# Substitutions in a minibinder against a Bradyrhizobium DUF1629 protein

The target is a DUF1629 domain-containing protein from Bradyrhizobium septentrionale, possibly just one domain of it: MHNDNQKAPKERKPKARKFYILNERFGERPADFEVENLAVLRGGQGALAPPKGRRGFPAYPEVPRVVIGKLGRKASPPRDFELFHSYWLVSDPLKRLFEELDPDAFVFLTCDVRLADGSAGPIYWLCDVVRVIEAFDQRTSDELRKHRYRGLLGNTSLVFDDEAIGSARVFCTPHAVNIFADQSVKDACKQAGIRGAMFTPCFKE

The starting design is a helical minibinder of 69 residues: MKLEELIEEIRAAGIPDKLAAQYALKKIFRKYGDKEVSKEQIKKILDIVEDSDTDDAEELIEKLEEVLK

The predicted pose of the binder on its target:
Amino acid sequence: MHNDNQKAPKERKPKARKFYILNERFGERPADFEVENLAVLRGGQGALAPPKGRRGFPAYPEVPRVVIGKLGRKASPPRDFELFHSYWLVSDPLKRLFEELDPDAFVFLTCDVRLADGSAGPIYWLCDVVRVIEAFDQRTSDELRKHRYRGLLGNTSLVFDDEAIGSARVFCTPHAVNIFADQSVKDACKQAGIRGAMFTPCFKE
Amino acid sequence: MKLEELIEEIRAAGIPDKLAAQYALKKIFRKYGDKEVSKEQIKKILDIVEDSDTDDAEELIEKLEEVLK
Repeated sequence: MHNDNQKAPKERKPKARKFYILNERFGERPADFEVENLAVLRGGQGALAPPKGRRGFPAYPEVPRVVIGKLGRKASPPRDFELFHSYWLVSDPLKRLFEELDPDAFVFLTCDVRLADGSAGPIYWLCDVVRVIEAFDQRTSDELRKHRYRGLLGNTSLVFDDEAIGSARVFCTPHAVNIFADQSVKDACKQAGIRGAMFTPCFKE
Repeated sequence: MKLEELIEEIRAAGIPDKLAAQYALKKIFRKYGDKEVSKEQIKKILDIVEDSDTDDAEELIEKLEEVLK
């Protein structure tokens, strides 16, 4: 018995996958993070950042020492997700969630995390998204190359190339610093109660 | 206008494209977000953010703080 030709092979287009720009939620004032040994790590001034021309971490001469600032009387706890220099700083629960969702998309670096009083703090990781995909259709890619876009937050005219993306759930593109995540990442973060992540649709609602 | 409102508009416009500058704006937001800014200060802030080619977030923070006094 085979009825599989009755309706299906028609060009009923699959629903486009929903992608979001993943950023830290802006507008909150939680306890903050500071790098105590920045001068040693960078050999001078500046922010912690990927090496020129590639993703990930340089070889640091010592473990990053990260201090959680003094919590105010009404300050919320440290978030699970923070923009931190040119990386993310992620809580241990979020690191584990990212590894379950898309283990090949990320690299993590341990930090020596301290509270303001010098005692051991909760576990946090530096995080970088290392998967780079030419993730847009040809027209979108051509337009982005011509105009040297500065950022893509809130742009709903991006057309993603689902075949190029394949099963990837989190990725960068060569066109901008923005990091993209699919619906499954957004849903998992919500389910896990992850604080500090914001998912901005790249599609019209 | 409050500085926090300006920074929210800057981020919504997708400016800047360097993470060090985005981080610097976040630090300024958290420290000075309630401060009122003049049109003159807004122009200076935009110039600093748009023209910056440095990866030095501390340098950017210092420049922005000078505008804010």

The site combines an exposed aromatic side chain, the target's F26, with a cluster of acids (E24, D32, E34 and E82) and a stretch from L83 to S86. The binder lays its second helix across these features, while its first helix also meets the target's F26.

Every structure here is computed, and every binding outcome is a prediction, with nothing measured. Each step modifies the template, meaning the best design so far, and is compared with it.

## Step 1: R11M

Within the binder, R11M leaves predicted affinity about the same. The binder's R11, in the first helix, rests against the target's F26, and methionine does likewise. The binder's K26 also gains contact with that ring. A long, flexible side chain seems sufficient here even without a charge. The template keeps R11.

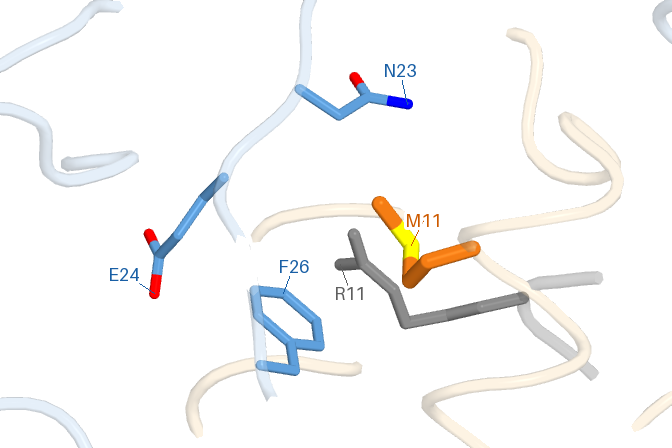
R11M beside the target's N23, E24 and F26, with the old side chain in gray, the new one in orange and target residues in blue. Dashes in these pictures mark polar contacts in a single prediction; the text follows the consensus of the predictions, so the two can differ.

## Step 2: I7L+R30Y

As for I7L+R30Y, the binder ends up binding worse in the model. In the first helix, leucine only grazes the target's F26, which isoleucine sat against. In the second, the binder's R30 had salt bridges to the target's D32 and E82. Tyrosine trades these for contact with the target's R29 and P30, including a backbone hydrogen bond to R29.

The pose shifts, and the binder's E4 loses its salt bridge to the target's R29. Either substitution could be responsible, and neither is kept.

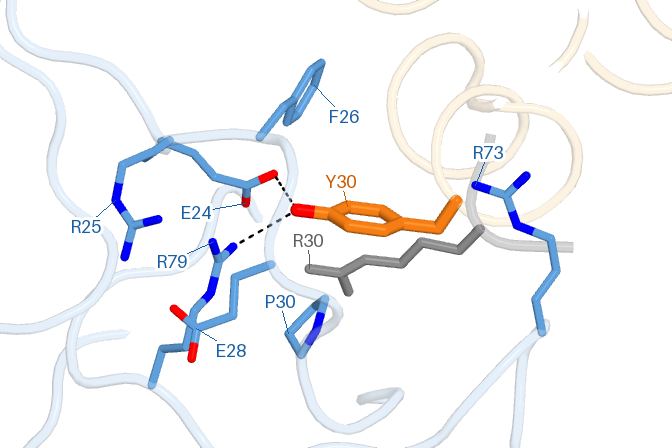
R30Y with nearby target residues, including F26, E28, P30 and R79.

## Step 3: R30Q

On this prediction, R30Q would make binding weaker. Glutamine still lies against the target's P30 but, being neutral, cannot form salt bridges with its D32 and E82. The binder's F29 also loses contact with the target's G27. Pairing with the acids apparently outweighs any repulsion from the target's nearby R79, so R30 stays.

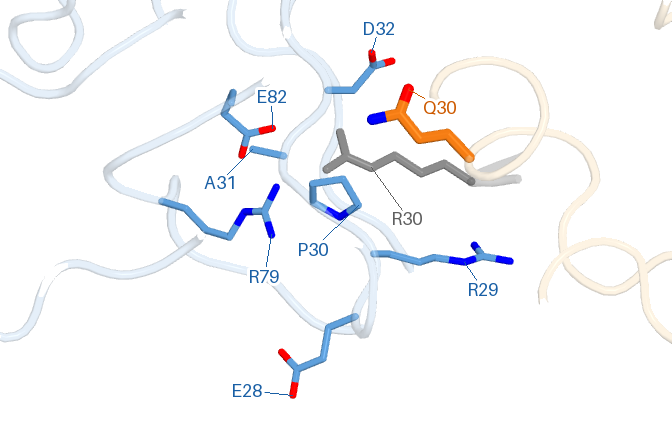
R30Q among the target's P30, D32, R79 and E82.

## Step 4: R11H+Q22K

If I had to sum up the prediction for R11H+Q22K in a word, it'd be neutral. Histidine keeps the contact with the target's F26, adds one with its N23 and hydrogen-bonds to the backbone of its E24. In the second helix, Q22 only brushed the target's L83 and V177, whereas lysine hydrogen-bonds to its N178.

The binder's F29 again loses the target's G27. The new hydrogen bonds bring no clear net benefit, and the template is unchanged.

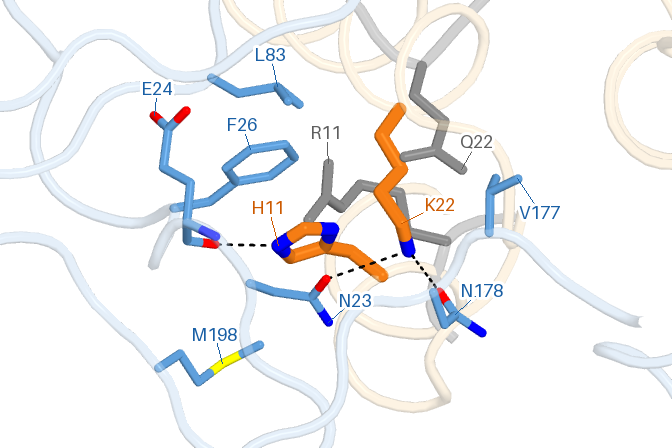
R11H and Q22K with the target's N23, E24, F26, L83, V177 and N178.

## Step 5: A20V+Y23F

Should A20V+Y23F be made, recognition of the target is expected to deteriorate. Both positions lie in the second helix. Alanine skims the target's S86, and valine skims its A47 as well. Phenylalanine sits against the target's L83, F84 and H85 just as tyrosine did.

These contacts don't explain the decline. The missing hydroxyl could matter, as could valine's branched shape, which suits helices less than alanine does. The pair is dropped.

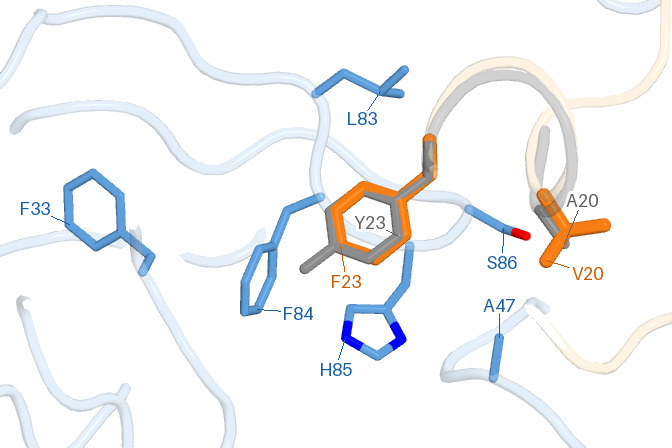
A20V and Y23F near the target's A47, L83, F84, H85 and S86.

## Step 6: Q22R

Here's what Q22R does to this binder: it raises predicted affinity. Like glutamine, arginine makes only glancing contacts, but these now extend beyond the target's L83 and V177 to its N23, G151 and N178. Elsewhere, the binder's K27 settles against the target's D32 and hydrogen-bonds to the backbone of its F33, and the binder's E58 meets the target's L38.

The longer side chain may help seat the whole binder. Charge alone is a doubtful explanation, since lysine brought no gain alongside R11H. Q22R joins the template.

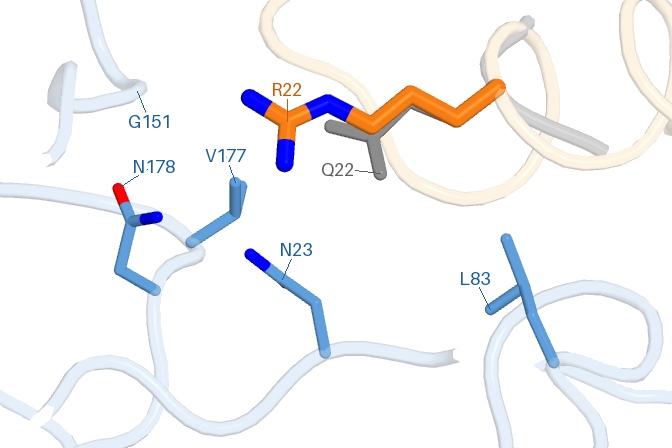
Q22R with the target's N23, L83, G151, V177 and N178.

## Step 7: E58Y

Within the binder, E58Y decreases predicted affinity for the target. E58, in the fourth helix, lies against the target's L38 and H85, and tyrosine keeps both while adding its G46. However, the binder's D56 loses a salt bridge to the target's R42, and the binder's K27 gives up the contacts it just gained. The bulky ring may disturb the fit elsewhere. E58 stays.

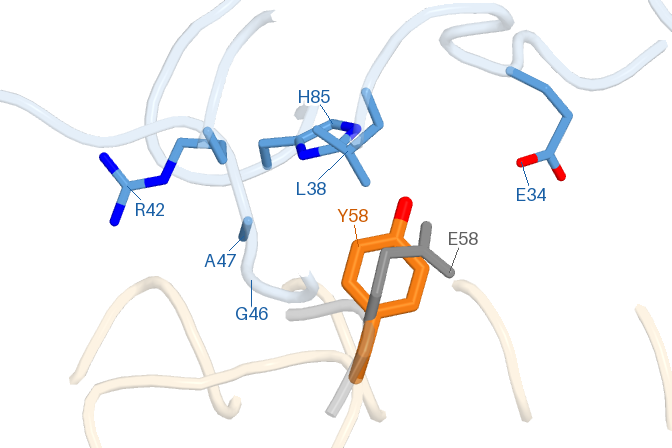
E58Y beside the target's L38, R42, G46 and H85.

## Step 8: Y23P+D55Q

As for Y23P+D55Q, the binder is predicted to bind far worse, and the model cannot place it reliably. The binder's Y23 had covered the target's L83, F84 and H85, while its loop residue D55 only grazed the target's G46, A49 and S86.

Proline is the likelier culprit, since it removes the ring and tends to break helices, but the two substitutions are not tested separately. Both are discarded.

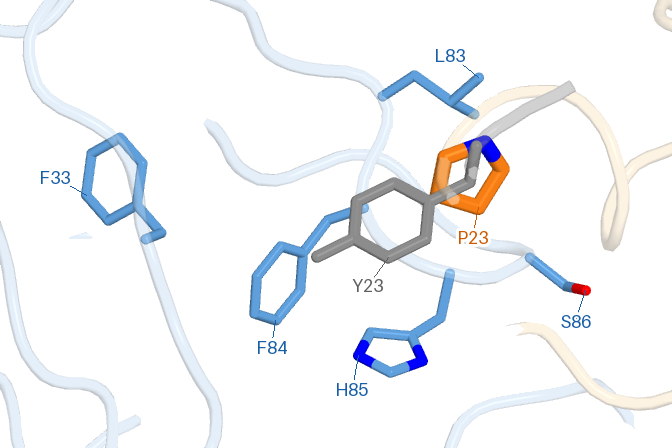
Y23P overlaid on the template's pose, with the target's L83, F84, H85 and S86.

## Step 9: D17S

On this prediction, D17S would make binding much weaker. D17 sits in the loop before the binder's second helix, where it leans on the target's R150 and forms a salt bridge with it. With serine, no dependable pose emerges. Losing the charge pair is a plausible cause, though aspartate may also help shape the turn into the helix. D17 is retained.

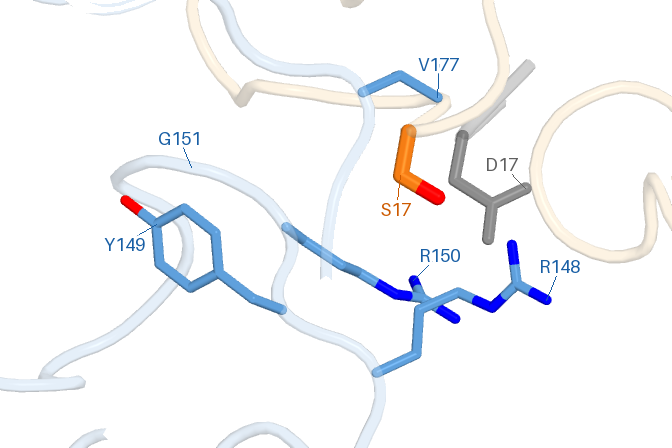
D17S near the target's R148, Y149, R150, G151 and V177.

## Step 10: R11N

If I had to sum up the prediction for R11N in a word, it'd be worse, and by a wide margin. Arginine had rested on the target's F26, and the asparagine variant has no trustworthy pose.

Methionine and histidine were tolerated on the earlier template, so charge is unlikely to be the whole story. Asparagine is short and polar, and probably covers an aromatic ring less well than any of the three. The template keeps R11.

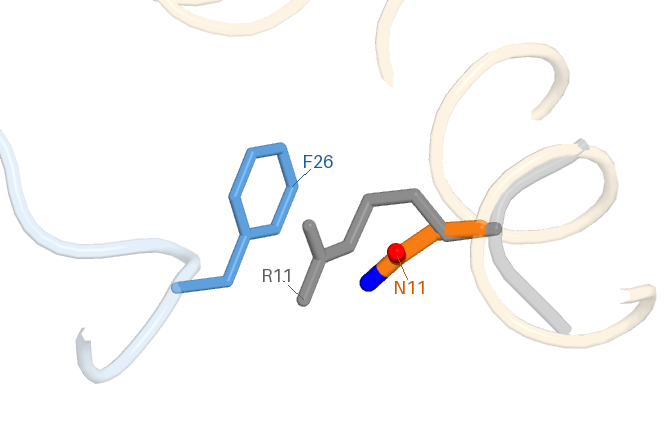
R11N overlaid on the template's pose, with the target's F26.

## Step 11: L19K

Should L19K be made, recognition of the target is predicted to improve. Near the start of the second helix, leucine contacted the target's L83, S86 and V177. Lysine keeps the first two and exchanges V177 for the target's Y87 and W88. The binder's D17 gains a hydrogen bond to the target's N178, and its D55 gains a backbone hydrogen bond with the target's S86.

Lysine's long chain can lie along aromatic rings while leaving its charge exposed, which may compensate for approaching the target's positive R55. L19K is carried forward.

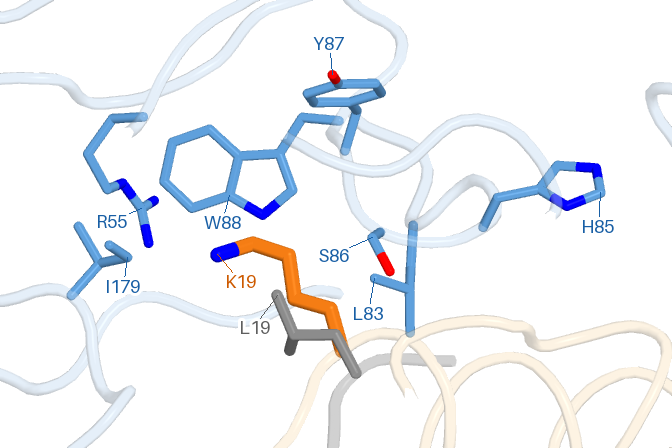
L19K among the target's R55, L83, S86, Y87 and W88.

## Step 12: I15L+G33L

Here's what I15L+G33L does to this binder: it raises affinity in the model. The substitutions fall in the loops on either side of the second helix. I15 only brushed the target's R150 and G151, whereas leucine nestles against its F26. G33 had no consistent contact, and leucine there rests on the target's R29, whose long stem offers some nonpolar surface.

Both add packing, so the credit cannot be divided. Both enter the template.

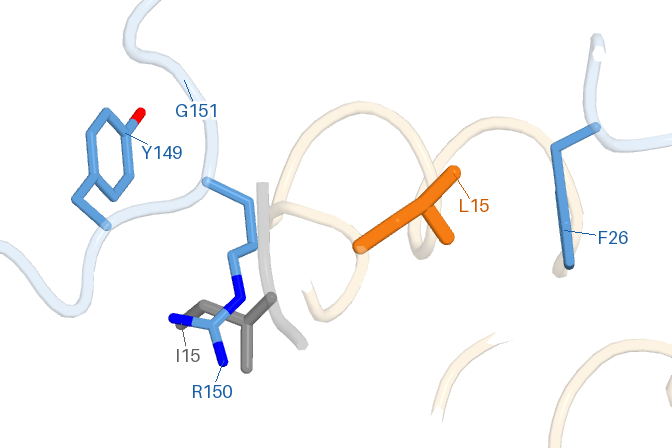
I15L with the target's F26, Y149, R150 and G151.

## Step 13: K18A

Within the binder, K18A lowers predicted affinity. Lysine and alanine alike make only slight contact with the target's V177 from the loop before the second helix. Farther away, the binder's K27 loses its hydrogen bond to the backbone of the target's F33. The local contacts offer no explanation, so the effect may be indirect. K18 stays.

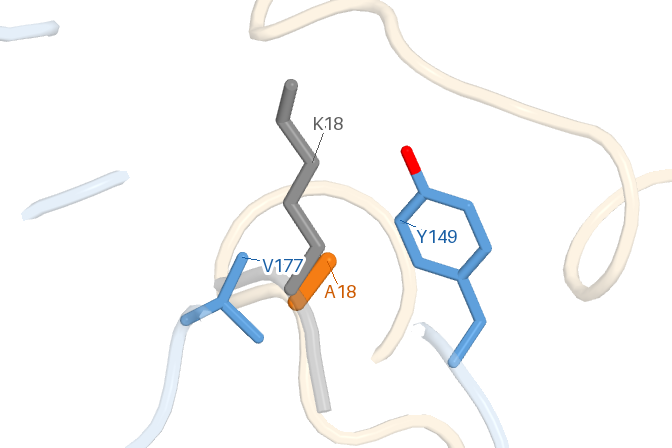
K18A near the target's Y149 and V177.

## Step 14: R22M+R30Q

As for R22M+R30Q, the binder ends up with far worse predicted binding. In this template, the binder's R22 lies firmly against the target's N23 and L83, but methionine merely grazes L83. Glutamine again forfeits the salt bridges to the target's D32 and E82.

The pose shifts, parting the binder's R11 from the backbone of the target's F26, its L15 from that ring, and its D17 from the target's N178. R30Q was already unfavorable alone, and R22M may compound the loss. Both arginines remain.

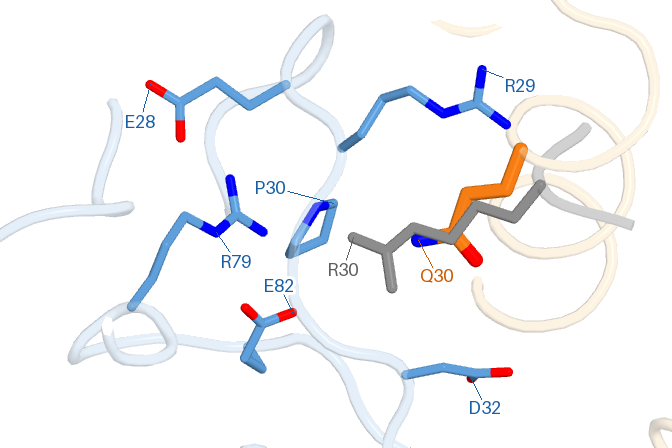
R30Q with the target's R29, P30, D32, R79 and E82.

## Step 15: L25M

On this prediction, L25M would make binding far weaker. The binder's L25, in the second helix, is among the side chains gathered around the target's F26. With methionine, the model finds no convincing arrangement. Leucine's branched shape may fit the ring or the binder's own core better, but the contacts cannot establish why so mild a substitution costs so much. L25 is kept.

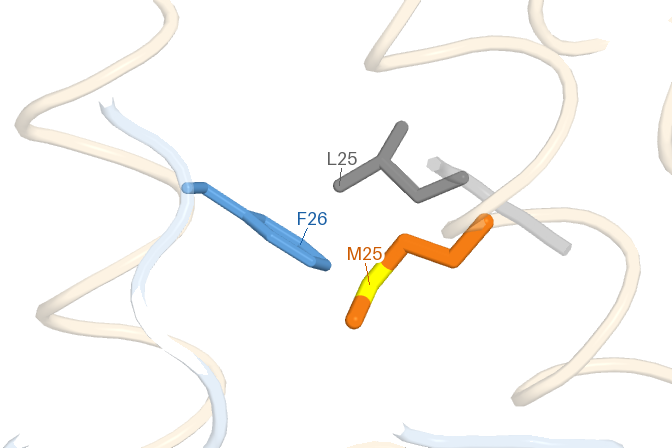
L25M beside the target's F26.

## Step 16: P16E+A20L

If I had to sum up the prediction for P16E+A20L in a word, it'd be worse, and greatly so. The binder's P16 has no lasting target contact, and its A20 only skims the target's H85 and S86. The variant cannot be positioned with confidence. Losing proline may loosen the loop, or leucine may crowd the interface. Neither is adopted.

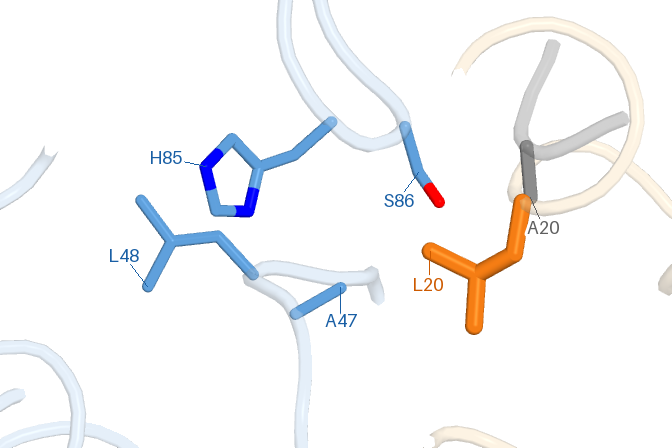
A20L near the target's A47, L48, H85 and S86.

## Step 17: A20L+R22Q

Should A20L+R22Q be made, recognition of the target is expected to deteriorate sharply. Leucine presses against the target's A47 and H85, where alanine made only light contact with the surface. Glutamine gives up arginine's hold on the target's N23 and L83, just brushing its L83 and V177.

The pose shifts, and the binder's R11, L15 and D17 lose the same contacts as in step 14. Leucine may act as a wedge, but this pair also reverses a favorable substitution, so the cause is uncertain. The template stands.

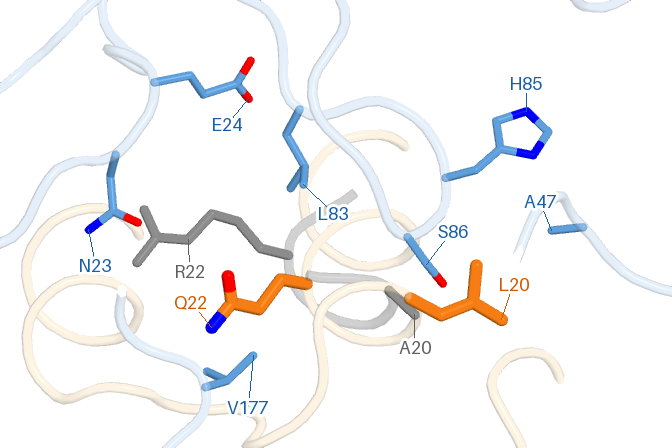
A20L and R22Q with the target's N23, A47, L83, H85, S86 and V177.

## The resulting design

The best design carries I15L+L19K+Q22R+G33L. It has a confidently modelled interface and is predicted to bind far better than the start.

Its sequence is: MKLEELIEEIRAAGLPDKKAARYALKKIFRKYLDKEVSKEQIKKILDIVEDSDTDDAEELIEKLEEVLK

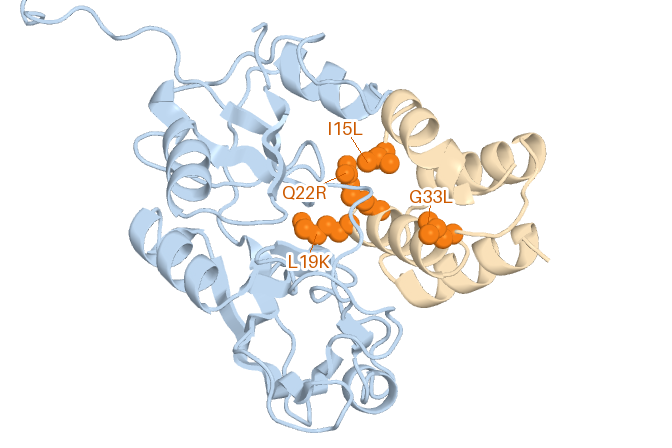
The final complex, with the target in pale blue, the binder in pale orange and side chains that differ from the start as orange spheres.

## What this target wants

The predictions favor surrounding the target's F26 with nonpolar surface, supplied by the binder's I7, L15, L25 and F29. Binder position 11 accepts arginine, methionine or histidine, while leucine at 33 extends the packing to the target's R29.

They also favor positive charges facing the target's acids. The binder's K26 pairs with E24 and E82, its K27 with D32 and E34, and its R30 with D32 and E82, although only R30 is tested directly. Around the target's L83, the preferred binder residues are a long lysine at 19, arginine at 22 and tyrosine at 23. At the edges, the binder's D17 bonds to the target's N178 and its D56 to the target's R42.

The models argue against neutralizing the binder's R30, introducing asparagine at 11, serine at 17 or tyrosine at 58, and putting proline in the second helix. Position 20 looks safest as alanine, though larger residues appear only in paired substitutions. Even K18A and L25M are predicted to weaken binding, so a light contact or a similar side chain is no guarantee that a substitution will be tolerated.